The binder covers a mostly helical surface on a bacterial ligand-binding SRPBCC domain-containing protein. Nonpolar side chains make up much of this patch, with polar and charged groups and a stretch of loop alongside them. The binder is a helical miniprotein of 65 residues.

Target sequence: MPVIYLETLIAAPAARCFDLSRSIDLHQLSTAATQETAVAGITEGLINLNQEVTWRAKHFGIWQHLTSKITAFERPTYFVDEMVQGSFRRFHHTHSFKYNNELTTMQDIFDYTSPLGILGKLADKLFLKKYMTQLLQQRNLVIKAYAESERWQEVLPQE

Starting binder sequence: MTREEILARIKEIVEKIAKNAEDPEDFGLLSIAKGLQERALAGQNLKKTLKQAEFVLGMFEKHKQ

Predicted structure:
């Protein structure tokens, strides 16, 4: 059962990083390479506890749908999204944020089970884990760039 | 800017990144820029897409410094 761990250091407050990480709009920018679009559920703004979003994205030339739900939420320290329906058999993604000394440490723990079968297991061991890691790294690069610039103001509401 | 001007600028951004890309982060930014180009060609929110492409170019240029 693959688990991806990422750590990203961001020179911005934890609350900003937290909110950017749950922005539907910013997610769509960060995943432009796979043409990922929110097509159902919460399709813009910030996703909150118990809300769902359905993503449509192109992977390996094939359009796929994935519905995830926010199942745990403690702003600004962590939130969890889990698959409701999609190509995985299961995923559980923990986003955590710790602010210290003017830096936020953003951690991602992405725990998933690929589709059942021999090809699914081969993809997990060699290809799928690397592919998913690269997608998460691209996402985190965009979050970091927005959080550390003035551009976060274009995505986050003024409360 | 016209649709044609926006598309030309995004194409220029993609080409500039592609010409100078060297490491994995560069190729990640190139992939995002190409995805933005596809969105622009499909007519999706042209002004927003251009602004995003300019930001991606800025990220690329800062990384290469």
């Amino acid at each position: 059962m693959p688990v991806i761990y990422l750590e990203t250091l961001i020179a911005a407050p934890a609350a900003r990083c937290f909110d950017l990480s749950r922005s539907i709009d910013l997610h769509q920018l960060s995943t432009a390479a796979t043409q990922e679009t929110a097509v159902a559920g919460i399709t813009e703004g910030l996703i909150n506890l118990n809300q769902e979003v359905t993503w449509r994205a192109k992977h390996f030339g094939i359009w796929q749908h994935l519905t995830s739900k926010i199942t745990a939420f403690e702003r600004p320290t962590y939130f969890v999204d889990e698959m409701v329906q999609g190509s995985f058999r299961r995923f559980h993604h923990t986003h955590s944020f710790k602010y210290n000394n003017e830096l936020t440490t953003m951690q991602d723990i992405f725990d998933y089970t690929s589709p059942l079968g021999i090809l699914g297991k081969l993809a997990d061991k060699l290809f799928l884990k690397k592919y998913m890691t690269q997608l998460l790294q691209q996402r985190n690069l965009v979050i970091k760039a927005y959080a550390e610039s003035e551009r976060w103001q274009e995505v986050l509401p003024q409360e | 800017m016209t649709r044609e001007e926006i598309l030309a600028r995004i194409k220029e951004i993609v080409e500039k990144i592609a010409k100078n890309a060297e490491d994995p982060e560069d190729f990640g930014l190139l992939s995002i820029a190409k995805g933005l180009q596809e969105r622009a060609l499909a007519g999706q929110n042209l002004k927003k897409t251009l602004k995003q492409a300019e930001f991606v170019l800025g990220m690329f240029e800062k990384h290469k410094q």

In the starting model, the binder's second helix runs from target Leu141, past Leu29 and Ala32, to the loop at Gln35 and Glu36. Its third helix lies against target Leu29, Leu141, Ala145, Tyr146 and Arg151, and binder Lys48 and Lys51 form salt bridges with target Asp25 and Glu154, respectively.

All structures and effects on binding here are computed from a model's assessment of the interface, and none is measured. Each variant is compared with the parent sequence, meaning the best design up to that point, and every change is in the binder.

## Variant 1: p.Phe55Tyr

Binder Phe55, on the third helix, rests against target Ala145, Tyr146 and Arg151, and tyrosine adds a hydroxyl to its ring. The predicted effect is strongly negative. The binder can no longer be placed reliably, so new contacts cannot be read. One possibility is that the site has neither room nor a partner for the hydroxyl.

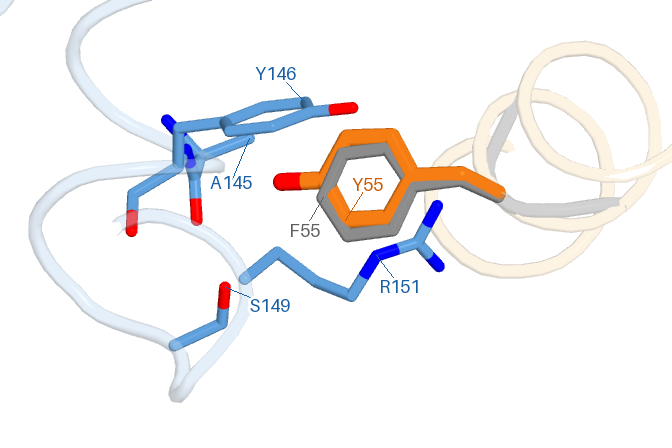
The p.Phe55Tyr variant is overlaid on the parent's pose, with the old side chain in gray, the new one in orange and target Ala145, Tyr146, Ser149 and Arg151 in blue. In every panel, a dashed line is a polar contact in that particular model; the text counts only contacts that most of the models share.

## Variant 2: p.Phe55Met

Flexible, nonpolar methionine replaces the same ring beside target Ala145, Tyr146 and Arg151. This variant scores far below the parent sequence. Its position on the target is uncertain, and the result suggests that nonpolar character alone cannot stand in for a flat, rigid ring.

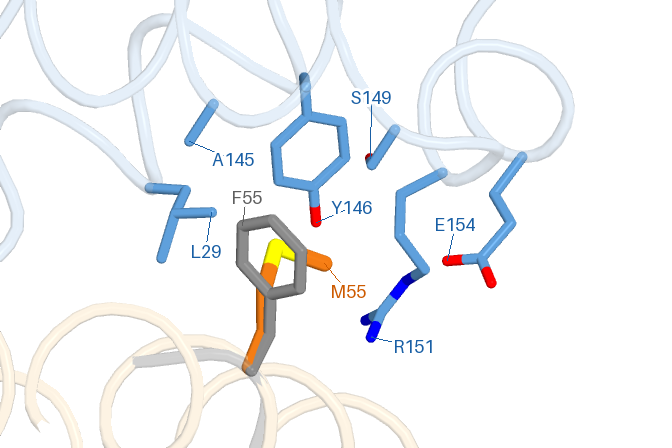
Overlaid on the parent's pose, p.Phe55Met appears with target Leu29, Ala145, Tyr146 and Arg151.

## Variant 3: p.Pro24Glu

Binder Pro24, at the start of the second helix, has no lasting contact with the target. With glutamate there, the design is predicted to bind far better and becomes the parent sequence. Glu24 only grazes target Gln134, which hardly explains so large a gain. Removing proline's backbone constraint may let this end of the helix settle more favorably.

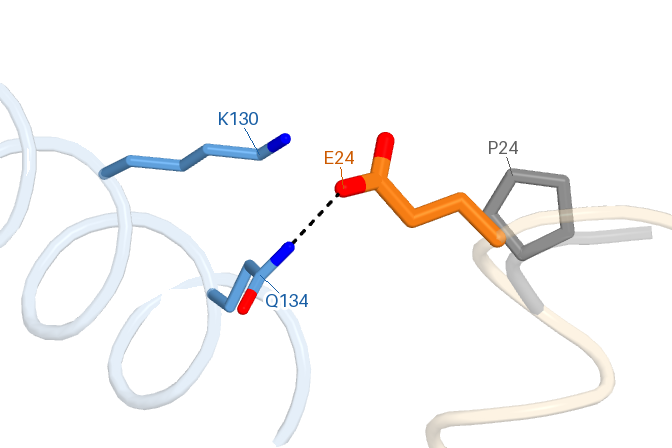
The p.Pro24Glu change is shown with target Lys130 and Gln134.

## Variant 4: p.Arg39Lys

On the second helix, binder Arg39 hydrogen-bonds to the backbone of target Gln28 and Glu36 and leans on Ala32. Lysine keeps the positive charge. The change is expected to reduce affinity sharply. Lys39 holds no stable contact, and the backbone hydrogen bond from binder Gly35 to target Gln35 is lost, although binder Glu38 gains a bond to that glutamine. Arginine's branched guanidinium group can probably bridge backbone oxygens in a way that an amine cannot.

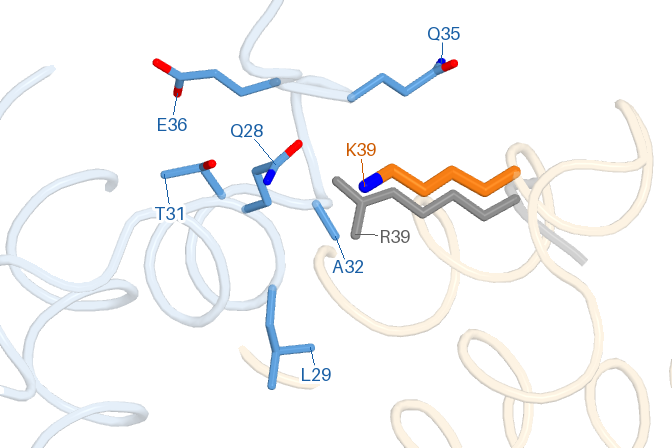
Target Gln28, Ala32, Gln35 and Glu36 are drawn around p.Arg39Lys.

## Variant 5: p.Gln52Asn

Binder Gln52, on the third helix, touches target Leu29. Asparagine carries the same amide on a side chain shorter by one carbon. The predicted effect is positive, and Asn52 joins Glu24 in the parent sequence. The new residue stays against target Leu29 and adds a hydrogen bond to target Arg151, so the shorter reach seems to position the amide better.

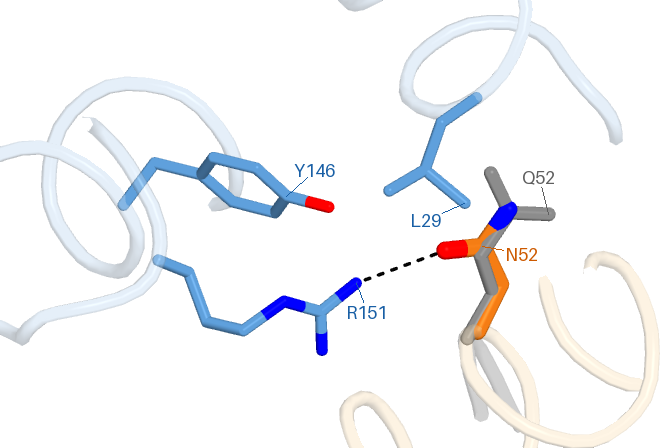
The p.Gln52Asn change appears beside target Leu29, Tyr146 and Arg151.

## Variant 6: p.Arg39Ser

Small, polar serine replaces the binder arginine that bonds to the backbone of target Gln28 and Glu36. The variant is predicted to bind worse. Ser39 has no persistent contact, and target Gln35 again trades its hydrogen bond with binder Gly35 for one with binder Glu38. Serine is presumably too short to span the gap.

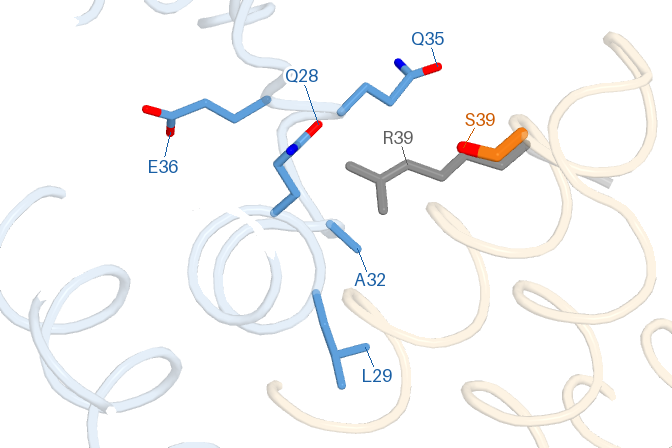
This view of p.Arg39Ser includes target Gln28, Ala32, Gln35 and Glu36.

## Variant 7: p.Phe55Tyr

Tyrosine is now tried in a parent sequence carrying Glu24 and Asn52, where binder Phe55 still meets target Ala145, Tyr146 and Arg151. A large loss of affinity is expected. The model again finds no dependable arrangement for the complex, which suggests that gains elsewhere do not offset a poorly accommodated hydroxyl.

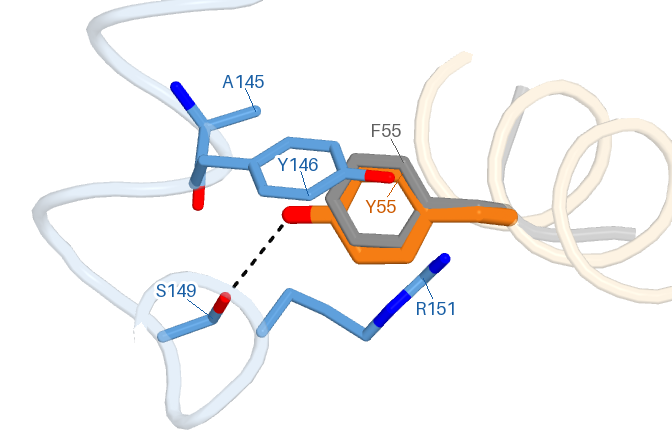
Target Ala145, Tyr146, Ser149 and Arg151 are shown with p.Phe55Tyr.

## Variant 8: p.Phe55Leu

Leucine offers a branched, nonpolar side chain in place of the binder's ring at target Ala145, Tyr146 and Arg151. The design scores far below the parent sequence, and no trustworthy binding mode emerges. Like methionine, leucine may lack the broad face needed to cover this patch.

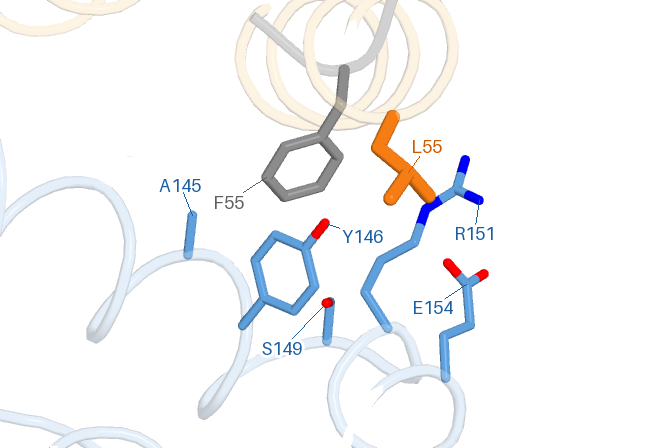
The p.Phe55Leu change is drawn near target Ala145, Tyr146, Arg151 and Glu154.

## Variant 9: p.Leu36Trp

Binder Leu36, on the second helix, nestles against target Leu29 and Ala32. Tryptophan puts a much larger nonpolar group there. The predicted effect is negative and large. Trp36 touches the same target residues, but binder Arg39 loses its hydrogen bond to the backbone of target Gln28 and its contact with Ala32. The bulky ring likely displaces its neighbor, showing how a change can keep its own contacts while disturbing others.

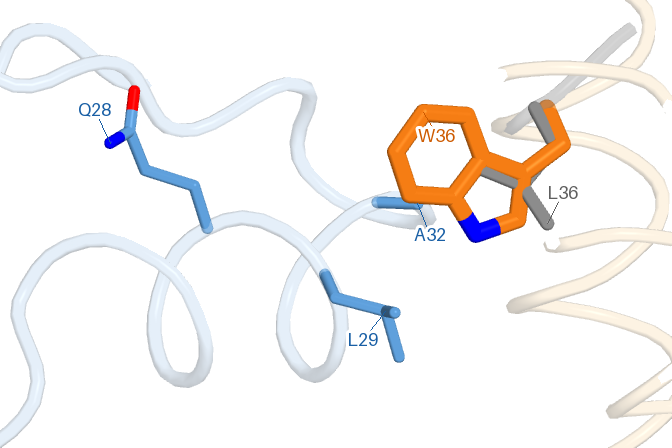
Target Gln28, Leu29 and Ala32 accompany p.Leu36Trp.

## Variant 10: p.Arg39Met

Methionine keeps much of the length of binder Arg39, without the group that bonds to the backbone of target Gln28 and Glu36. This change is expected to reduce affinity. Met39 lies against target Gln35, while the hydrogen bonds from binder Gly35 to target Gln35 and from binder Asn52 to target Arg151 disappear. Binder Lys51 also ceases to sit near the like charge of target Arg151, but any relief apparently fails to repay the lost bonds.

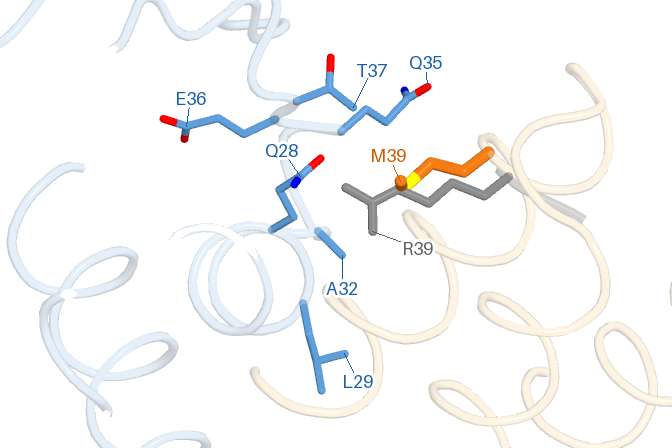
The p.Arg39Met change is shown among target Gln28, Ala32, Gln35 and Glu36.

## Variant 11: p.Asn52Val

Binder Asn52 contacts target Leu29 and hydrogen-bonds to target Arg151. Valine is similar in size but nonpolar. The variant is predicted to bind much worse, and its placement is unreliable. Valine cannot make the hydrogen bond, and its branching next to the backbone may suit this helix less well than either asparagine or glutamine does.

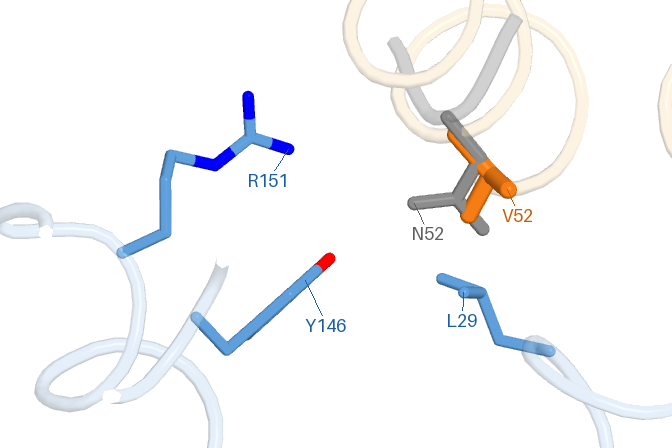
Target Leu29, Tyr146 and Arg151 are drawn beside p.Asn52Val.

## Variant 12: p.Arg39Gln

Glutamine puts a neutral amide where binder Arg39 reaches target Gln28, Ala32 and Glu36. It scores below the parent sequence. Gln39 merely brushes target Ala32 and does not reproduce the backbone bonds. Taken with lysine, serine and methionine, this points to a need for arginine's combination of reach and hydrogen-bond geometry.

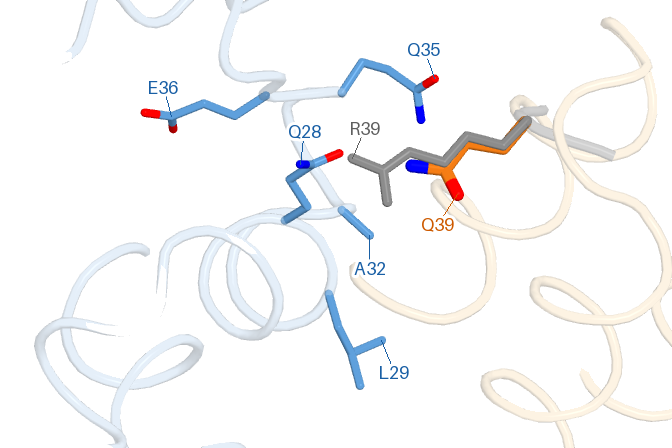
This close-up shows p.Arg39Gln with target Gln28, Ala32, Gln35 and Glu36.

## Variant 13: p.Gly35Tyr

Binder Gly35, on the second helix, makes a backbone hydrogen bond to target Gln35. Tyrosine adds a large ring where there is no side chain. The predicted effect is strongly negative, and the model cannot settle on a docked position. Glycine probably permits a close approach to the target loop that the ring would block.

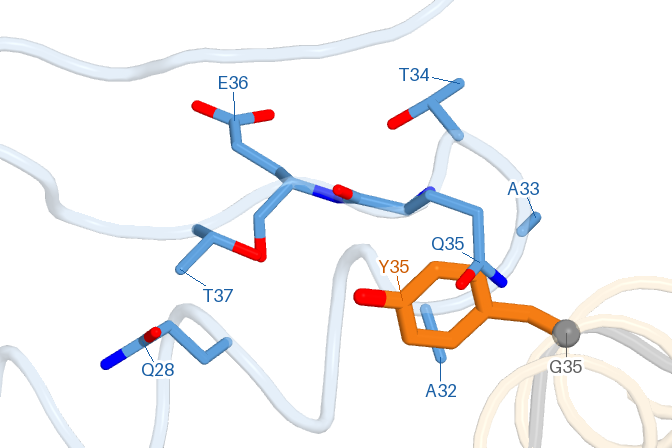
The p.Gly35Tyr variant is superimposed on the parent's pose near target Gln28 and Ala32 through Thr37.

## Variant 14: p.Gln37Glu

Binder Gln37 lies on the second helix without consistently touching the target. Glutamate keeps its shape and adds a negative charge. Predicted binding is essentially unchanged, and the parent sequence keeps Gln37. Glu37 also makes no lasting contact, which is probably why the charge matters little.

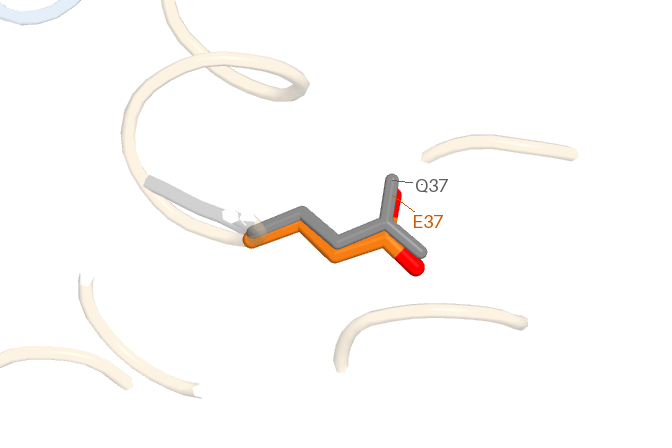
The p.Gln37Glu change is shown with no target residue near enough to draw.

## Variant 15: p.Glu24Ser

In the model of the current parent sequence, binder Glu24 hydrogen-bonds to target Gln134. Serine is shorter and uncharged. The two designs score about level, so Glu24 stays. Ser24 has no regular partner on the target, implying that the bond contributes little. The earlier gain at this position may owe more to removing proline than to adding glutamate.

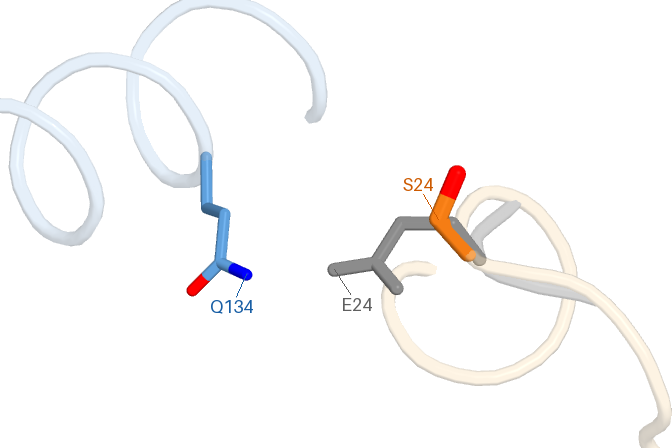
Target Gln134 is drawn with p.Glu24Ser.

## Variant 16: p.Phe55Glu

Glutamate brings a negative charge to the place where binder Phe55 meets target Ala145, Tyr146 and Arg151. Affinity is expected to fall steeply. No well-defined complex is predicted. Although pairing with target Arg151 is conceivable, losing the ring and partly burying a carboxylate likely cost more than such a pair could return.

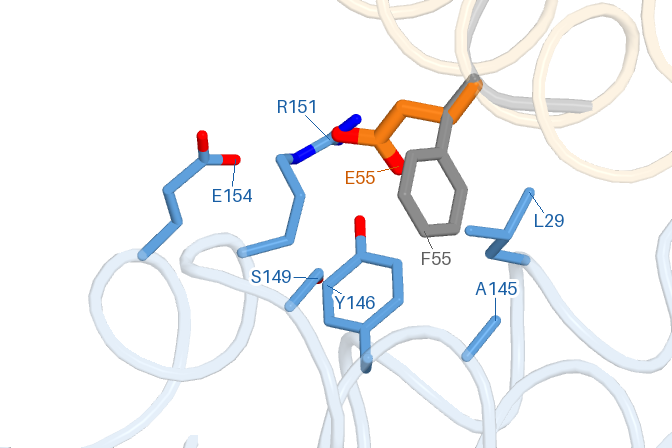
Laid over the parent's pose, p.Phe55Glu appears with target Ala145, Tyr146, Arg151 and Glu154.

## Variant 17: p.Ile32Tyr

Binder Ile32, in the middle of the second helix, lightly touches target Leu29, Ser30, Ala32, Ala33, Gln138 and Val142. Tyrosine is longer and has a polar tip. The variant scores far below the parent sequence and cannot be positioned with confidence. Light contacts on several sides may mark an enclosed space with little room to spare.

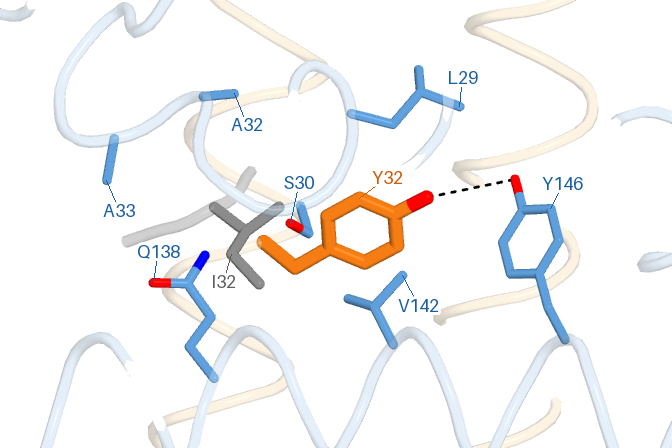
The p.Ile32Tyr change is shown with target Leu29, Ser30, Ala32, Ala33, Gln138, Val142 and Tyr146.

## Variant 18: p.Phe55Val

Compact, branched valine replaces the binder ring that lies on target Ala145, Tyr146 and Arg151. The design is predicted to bind far worse, with no reliable geometry from which to read contacts. Valine probably leaves much of the patch uncovered, consistent with a site that depends on phenylalanine's shape as well as its nonpolar surface.

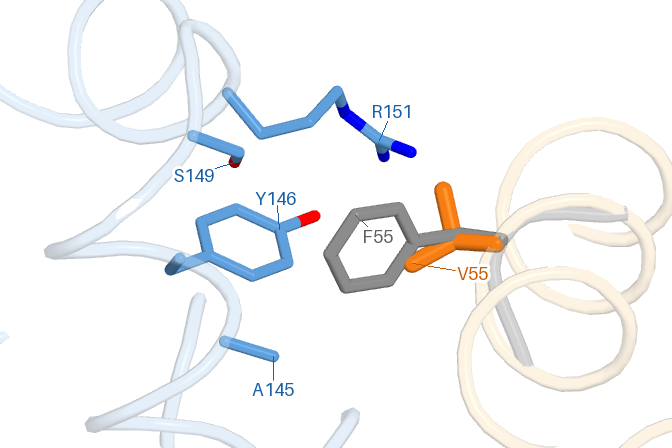
The p.Phe55Val variant is overlaid on the parent's pose beside target Ala145, Tyr146, Ser149 and Arg151.

## The final design and the target's preferences

The best design overall is p.Pro24Glu/p.Gln52Asn. It is predicted to bind far better than the starting sequence, and its interface is modelled with confidence.

Final binder sequence: MTREEILARIKEIVEKIAKNAEDEEDFGLLSIAKGLQERALAGQNLKKTLKNAEFVLGMFEKHKQ

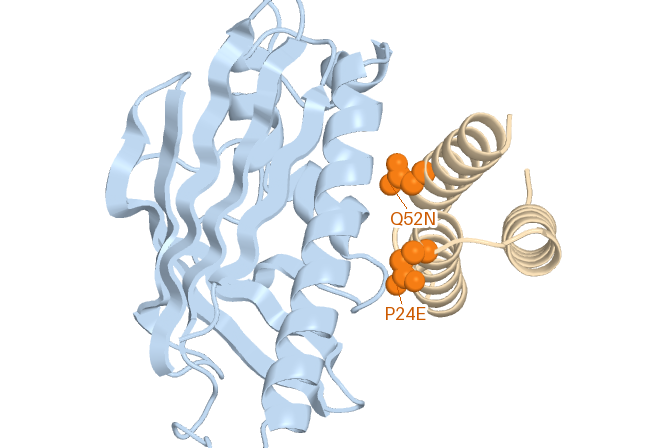
The whole final complex is shown with the target in pale blue, the binder in pale orange and the side chains of p.Pro24Glu/p.Gln52Asn as orange spheres.

On the binder's third helix, the predictions favor phenylalanine at position 55, against target Ala145, Tyr146 and Arg151. Tyrosine, methionine, leucine, valine and glutamate all score far below it. Position 52 does best with asparagine, whose short amide side chain meets both target Leu29 and Arg151. The final model also has binder Glu25 against target Leu141, binder Met59 against target Leu141, Val142 and Ala145, and binder Lys51 paired with target Glu154, though no variant tests these positions.

On the second helix, the predictions favor arginine at position 39 to reach the backbone of target Gln28 and Glu36, and positive charge alone is no substitute. They also favor keeping glycine at 35 and medium-sized aliphatic side chains, Ile32 and Leu36, beside it. Position 37 tolerates glutamine or glutamate, and position 24 accepts glutamate or serine. The choices to avoid, by these predictions, are proline at 24, valine at 52, large aromatic side chains at 32, 35 or 36, and giving up either Arg39 or Phe55.